The target, rubrerythrin from a candidate division TA06 bacterium, has the sequence: MYGKGAAVAEDSRNILEWLKVALDFENEGLLFYTKAASESSNVLSRRLFRTLAGQEIDHAKKIEEIYGLVEGGKELPPPEKLKKIGAHVDVEKDIEEFFGATDRESLRKDIGNVEAMEVALEIEKKSFNLYSERLKDATNASEKGFLKALRDEEKKHIDALDNVYYYLTDPEMWFASDESRVWNWMGT

The starting design, a 68-residue minibinder, has the sequence: QKPFTEEEKFELKRILASHAYDVLEEMEERGEPVSMDELARRFAERVGDPELANRFLDSLYAGALNRQ

The site is a helical surface where the target's hydrophobic Leu30, Leu31, Phe32 and Ile57 lie among charged residues, including Asp24, Glu28, Arg50 and Lys61. The binder meets it with three helices and the loop joining the first two. Each step edits the reference, the best design so far, and is compared with it. All structures and binding effects here are computed and would need confirming by experiment.

The first step changes binder leucine 39 to arginine in helix 2, where the leucine rests against target Thr34. The variant ranks far lower. Arg39 finds no lasting partner, and the binder adopts a different pose, possibly because a long, charged side chain disrupts the packing that positions this helix.

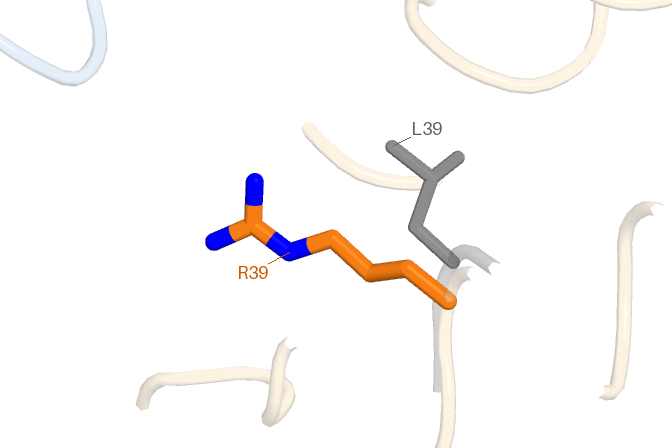
Leucine 39 to arginine, with the old binder laid onto the new pose, the old side chain gray and the new one orange; target residues, blue in close-ups, are too distant to appear here. Throughout, dashed lines are the polar contacts of just the one model drawn; the discussion ignores those that don't recur across predictions.

In helix 3, binder Leu57 lies against target Leu31. Changing leucine 57 to glutamine is predicted to weaken binding greatly. Glutamine makes no persistent target contact, and although binder Leu16 now reaches Leu31, binder Val34 and Met36 lose packing. A polar amide seems poorly suited to covering this hydrophobic spot.

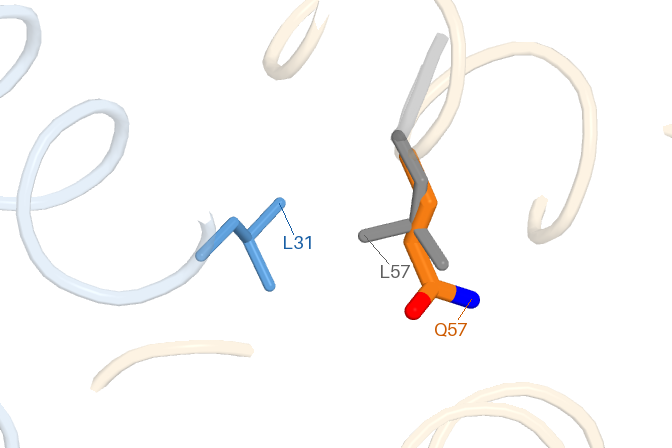
Leucine 57 to glutamine, with target Leu31.

The next edit, leucine 57 to valine, shortens the same Leu31-facing side chain while keeping it nonpolar. Predicted affinity decreases sharply. Valine only grazes target Leu31, and binder Arg67 loses its hydrogen bond to the backbone of target Phe25. Together, the two substitutions suggest that this position needs reach as well as hydrophobicity.

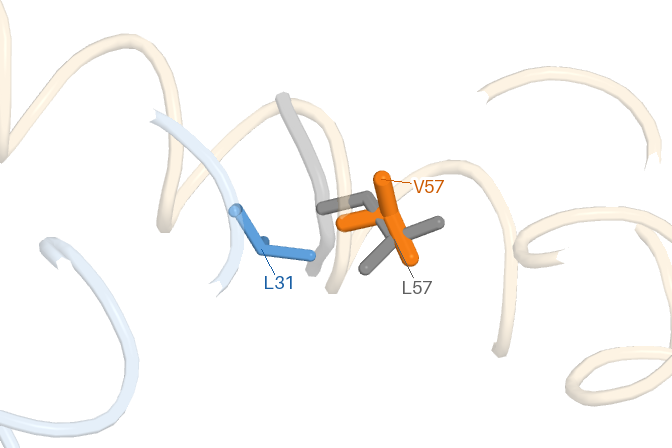
Leucine 57 to valine, with target Leu31.

Changing leucine 24 to isoleucine reshapes a helix 1 residue that contacts target Arg50 and Ile57. This design is expected to be a much weaker binder. Ile24 keeps Ile57 but loses Arg50, and packing thins elsewhere. Since the two side chains are isomers, the likely cause is shape: isoleucine branches closer to the backbone.

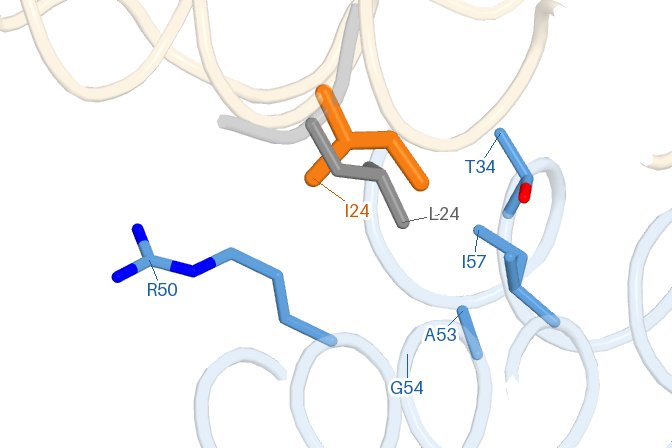
Leucine 24 to isoleucine, with target Thr34, Arg50, Ala53, Gly54 and Ile57.

Binder Ser35, in the loop just before helix 2, brushes target Ser38. With the edit of serine 35 to leucine, the design underperforms markedly in silico. Leucine engages Ser38 no more closely, and the salt bridge from binder Glu28 to target Arg50 disappears. A bulky nonpolar group may unsettle the loop while burying little surface.

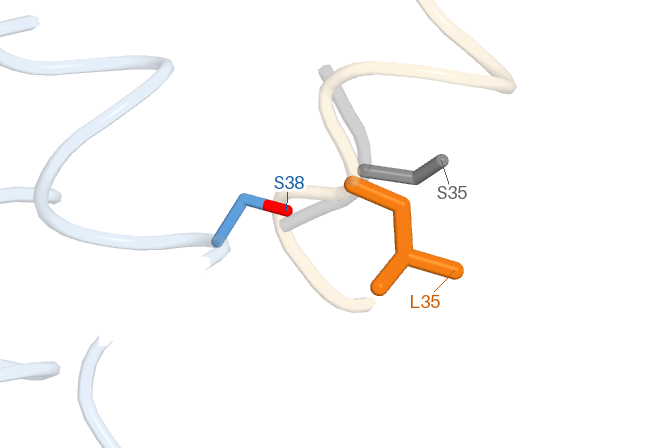
Serine 35 to leucine, with target Ser38.

Alanine 64 to valine enlarges a helix 3 residue that sits against target Glu28. The result ranks far below the reference. Valine adds contact with target Phe32, but binder Arg67 loses hydrogen bonds to target Phe25 and Ser127, and binder Met36 loses its bond to Ser38. The extra bulk probably keeps the helix from seating closely.

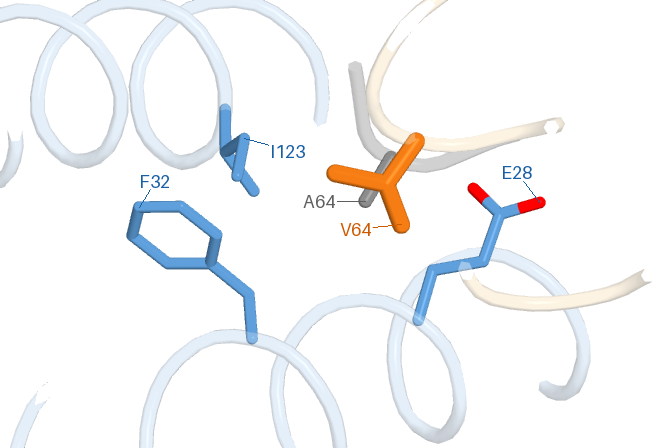
Alanine 64 to valine, with target Glu28, Phe32 and Ile123.

In helix 1, binder Phe10 touches target Leu23 and Tyr67. Changing phenylalanine 10 to leucine leaves predicted affinity about the same. Leucine retains only Tyr67, which suggests that a smaller hydrophobic group suffices here. The starting design remains the reference.

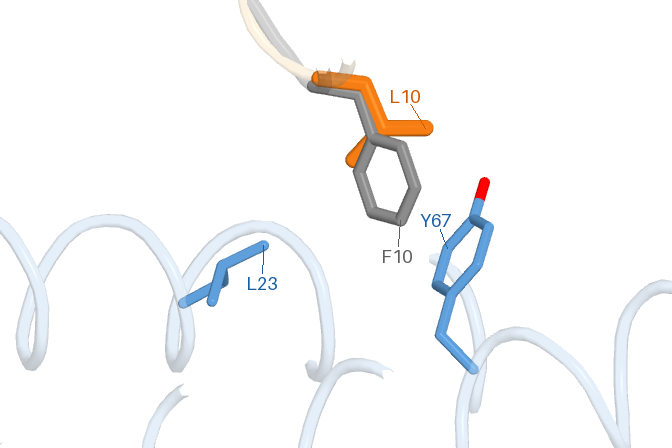
Phenylalanine 10 to leucine, with target Leu23 and Tyr67.

Serine 35 to aspartate returns to the loop residue that skims target Ser38. The variant ranks higher and becomes the reference. Asp35 itself remains marginal to the interface, but binder Glu25 gains a salt bridge to target Arg50 and binder Val34 meets Ser38, while binder Leu39 leaves Thr34. Aspartate, like serine and unlike leucine, can cap the start of a helix, and its negative charge is favorable there, which could explain both results at this position.

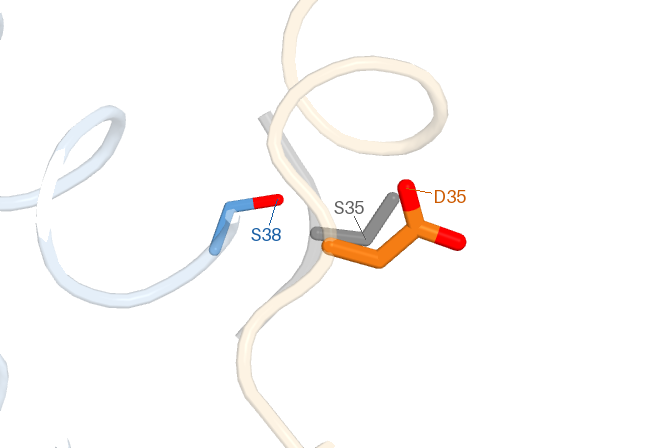
Serine 35 to aspartate, with target Ser38.

On this background, lysine 13 to arginine alters a helix 1 residue that lies along target Leu23, Asp24 and Asn27 and forms a salt bridge with Asp24. The edit is predicted to weaken binding substantially. Arginine keeps the bridge and Leu23 but gives up the other packing, and the binder loses its Glu25 salt bridge and Val34 backbone hydrogen bond. The broader guanidinium group may fit poorly where lysine is so closely surrounded.

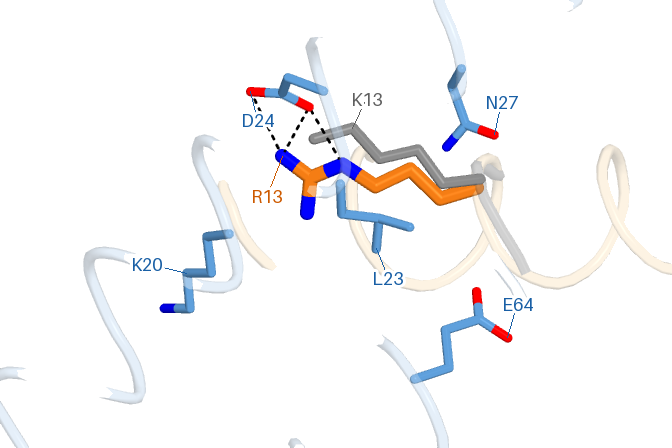
Lysine 13 to arginine, with target Lys20, Leu23, Asp24, Asn27 and Glu64.

Binder Glu11, also in helix 1, has no consistent target partner. Changing glutamate 11 to glutamine decreases predicted affinity. Glutamine has no partner either, so the contacts do not explain the loss.

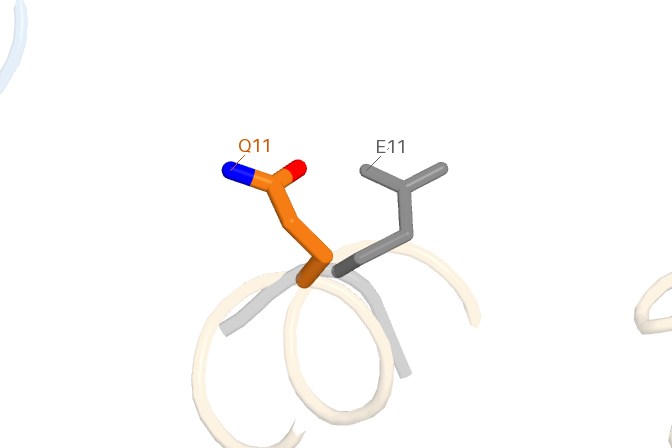
Glutamate 11 to glutamine, with no target residue near enough to draw.

Leucine 16 to tyrosine replaces a helix 1 residue resting on target Leu30. The variant underperforms the reference by a wide margin in silico. Tyrosine lands on target Leu31 instead and the binder shifts, gaining salt bridges through Lys13 and Arg14 but losing packing against target Leu23 and Tyr67. The ring is probably too large for the original arrangement.

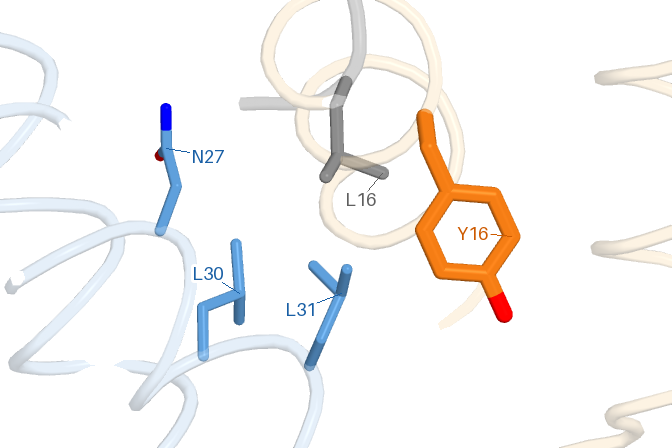
Leucine 16 to tyrosine, with target Asn27, Leu30 and Leu31.

In helix 3, binder Leu60 spans target Asn27, Glu28 and Leu31. After the edit of leucine 60 to alanine, the design is expected to be a stronger binder, and Ala60 joins Asp35 in the reference. Alanine retains Glu28 and Leu31, while binder Tyr21 now lies against Asn27 and hydrogen bonds to it. Binder Phe10 gains target Lys20, and binder Lys13 sheds its packing. Trimming the side chain plausibly makes room for Tyr21, a better partner than leucine for the asparagine amide.

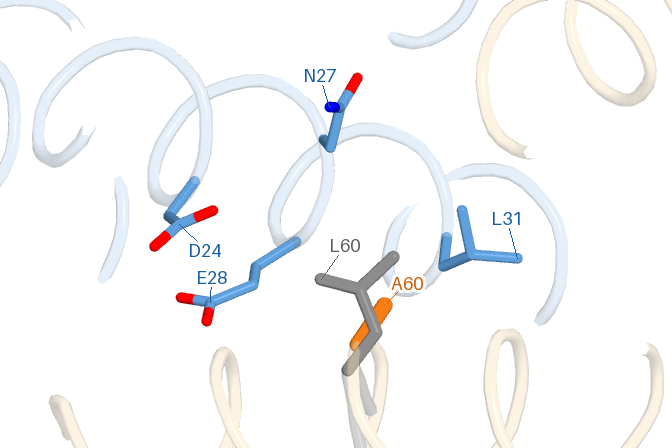
Leucine 60 to alanine, with target Asp24, Asn27, Glu28 and Leu31.

Arginine 67 to aspartate reverses a charge at the end of helix 3, where arginine forms a salt bridge with target Glu28, hydrogen bonds to the Phe25 backbone and contacts Lys126. The design ranks lower. Aspartate pairs with Lys126, but loses Phe25 and brings negative charge close to Glu28. The new salt bridge apparently cannot offset those costs.

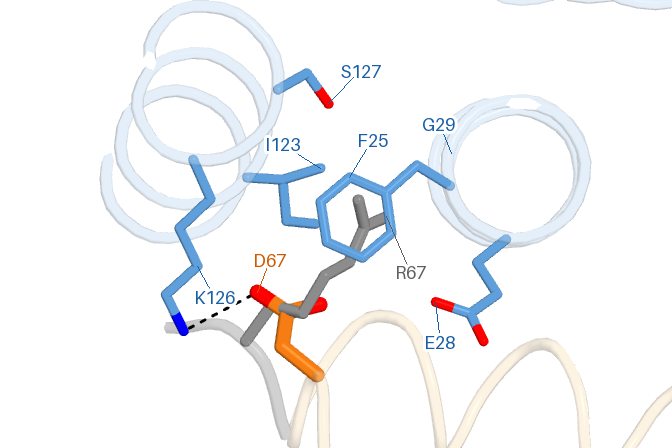
Arginine 67 to aspartate, with target residues including Phe25, Glu28 and Lys126.

Lysine 13 to arginine is now made in the Ala60 reference, where the lysine's only contact is its salt bridge to target Asp24. Predicted affinity is essentially unchanged, and the edit is not kept. Arginine preserves the bridge, while binder Glu7 approaches the like-charged target Glu17. The contrast with the earlier step suggests that shape matters when this residue is tightly packed, whereas either positive group serves when it only pairs with Asp24.

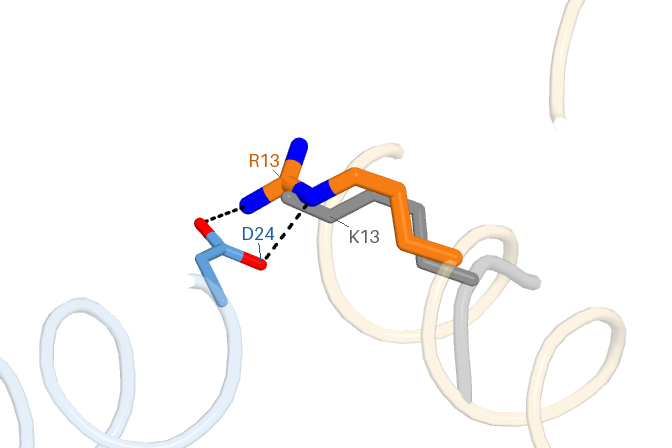
Lysine 13 to arginine, with target Asp24.

Serine 18 to arginine lengthens a helix 1 residue that has no stable contact with the target. The variant ranks level with the reference, which is retained. Binder Arg18 and Arg14 both form salt bridges to target Glu64, but Arg18 also lies near target Lys61, so attraction and repulsion may roughly cancel.

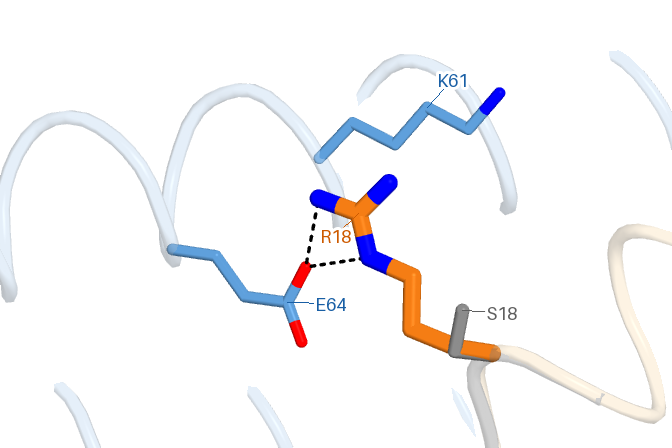
Serine 18 to arginine, with target Lys61 and Glu64.

Further along helix 1, binder Glu25 lies against target Ile57 and forms a salt bridge with Lys61. Changing glutamate 25 to proline is predicted to weaken binding severely. The binder can no longer be placed reliably, so its new contacts are unknown. Proline removes the charge and, lacking a backbone amide hydrogen, probably disrupts the helix.

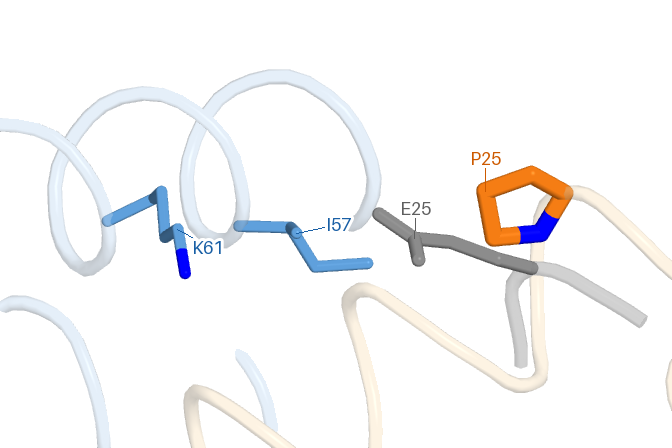
Glutamate 25 to proline, with target Ile57 and Lys61.

The best design overall carries serine 35 to aspartate and leucine 60 to alanine. It ranks far higher than the starting design, and its interface is predicted with confidence. Its sequence is: QKPFTEEEKFELKRILASHAYDVLEEMEERGEPVDMDELARRFAERVGDPELANRFLDSAYAGALNRQ

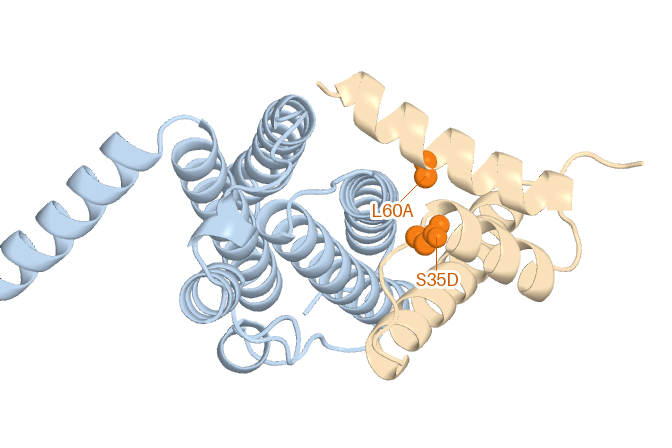
The final complex, with the target pale blue, the binder pale orange, and the edited side chains Asp35 and Ala60 as orange spheres.

For this target, the predictions favor closely fitted hydrophobic contacts bordered by complementary charges. Binder Tyr21 and Leu24 cover target Leu30 and Ile57, and binder Leu57 covers Leu31, with leucine preferred over the alternatives tried at both 24 and 57. Binder Val34, Met36, Tyr61 and Leu65 extend the packing, although no edit tests them. Alanine is favored at 60 and 64, apparently leaving room for Tyr21 and for close seating of helix 3, and aspartate suits the approach to helix 2 at 35. Around this center, binder Arg67, Lys13 and Glu25 pair with target Glu28, Asp24 and Lys61, respectively, while position 10 accepts phenylalanine or leucine. The predictions disfavor added bulk at 16 or 64, leucine at 35, arginine at 39 or at a tightly packed 13, aspartate at 67, proline at 25 and, for unexplained reasons, glutamine at 11.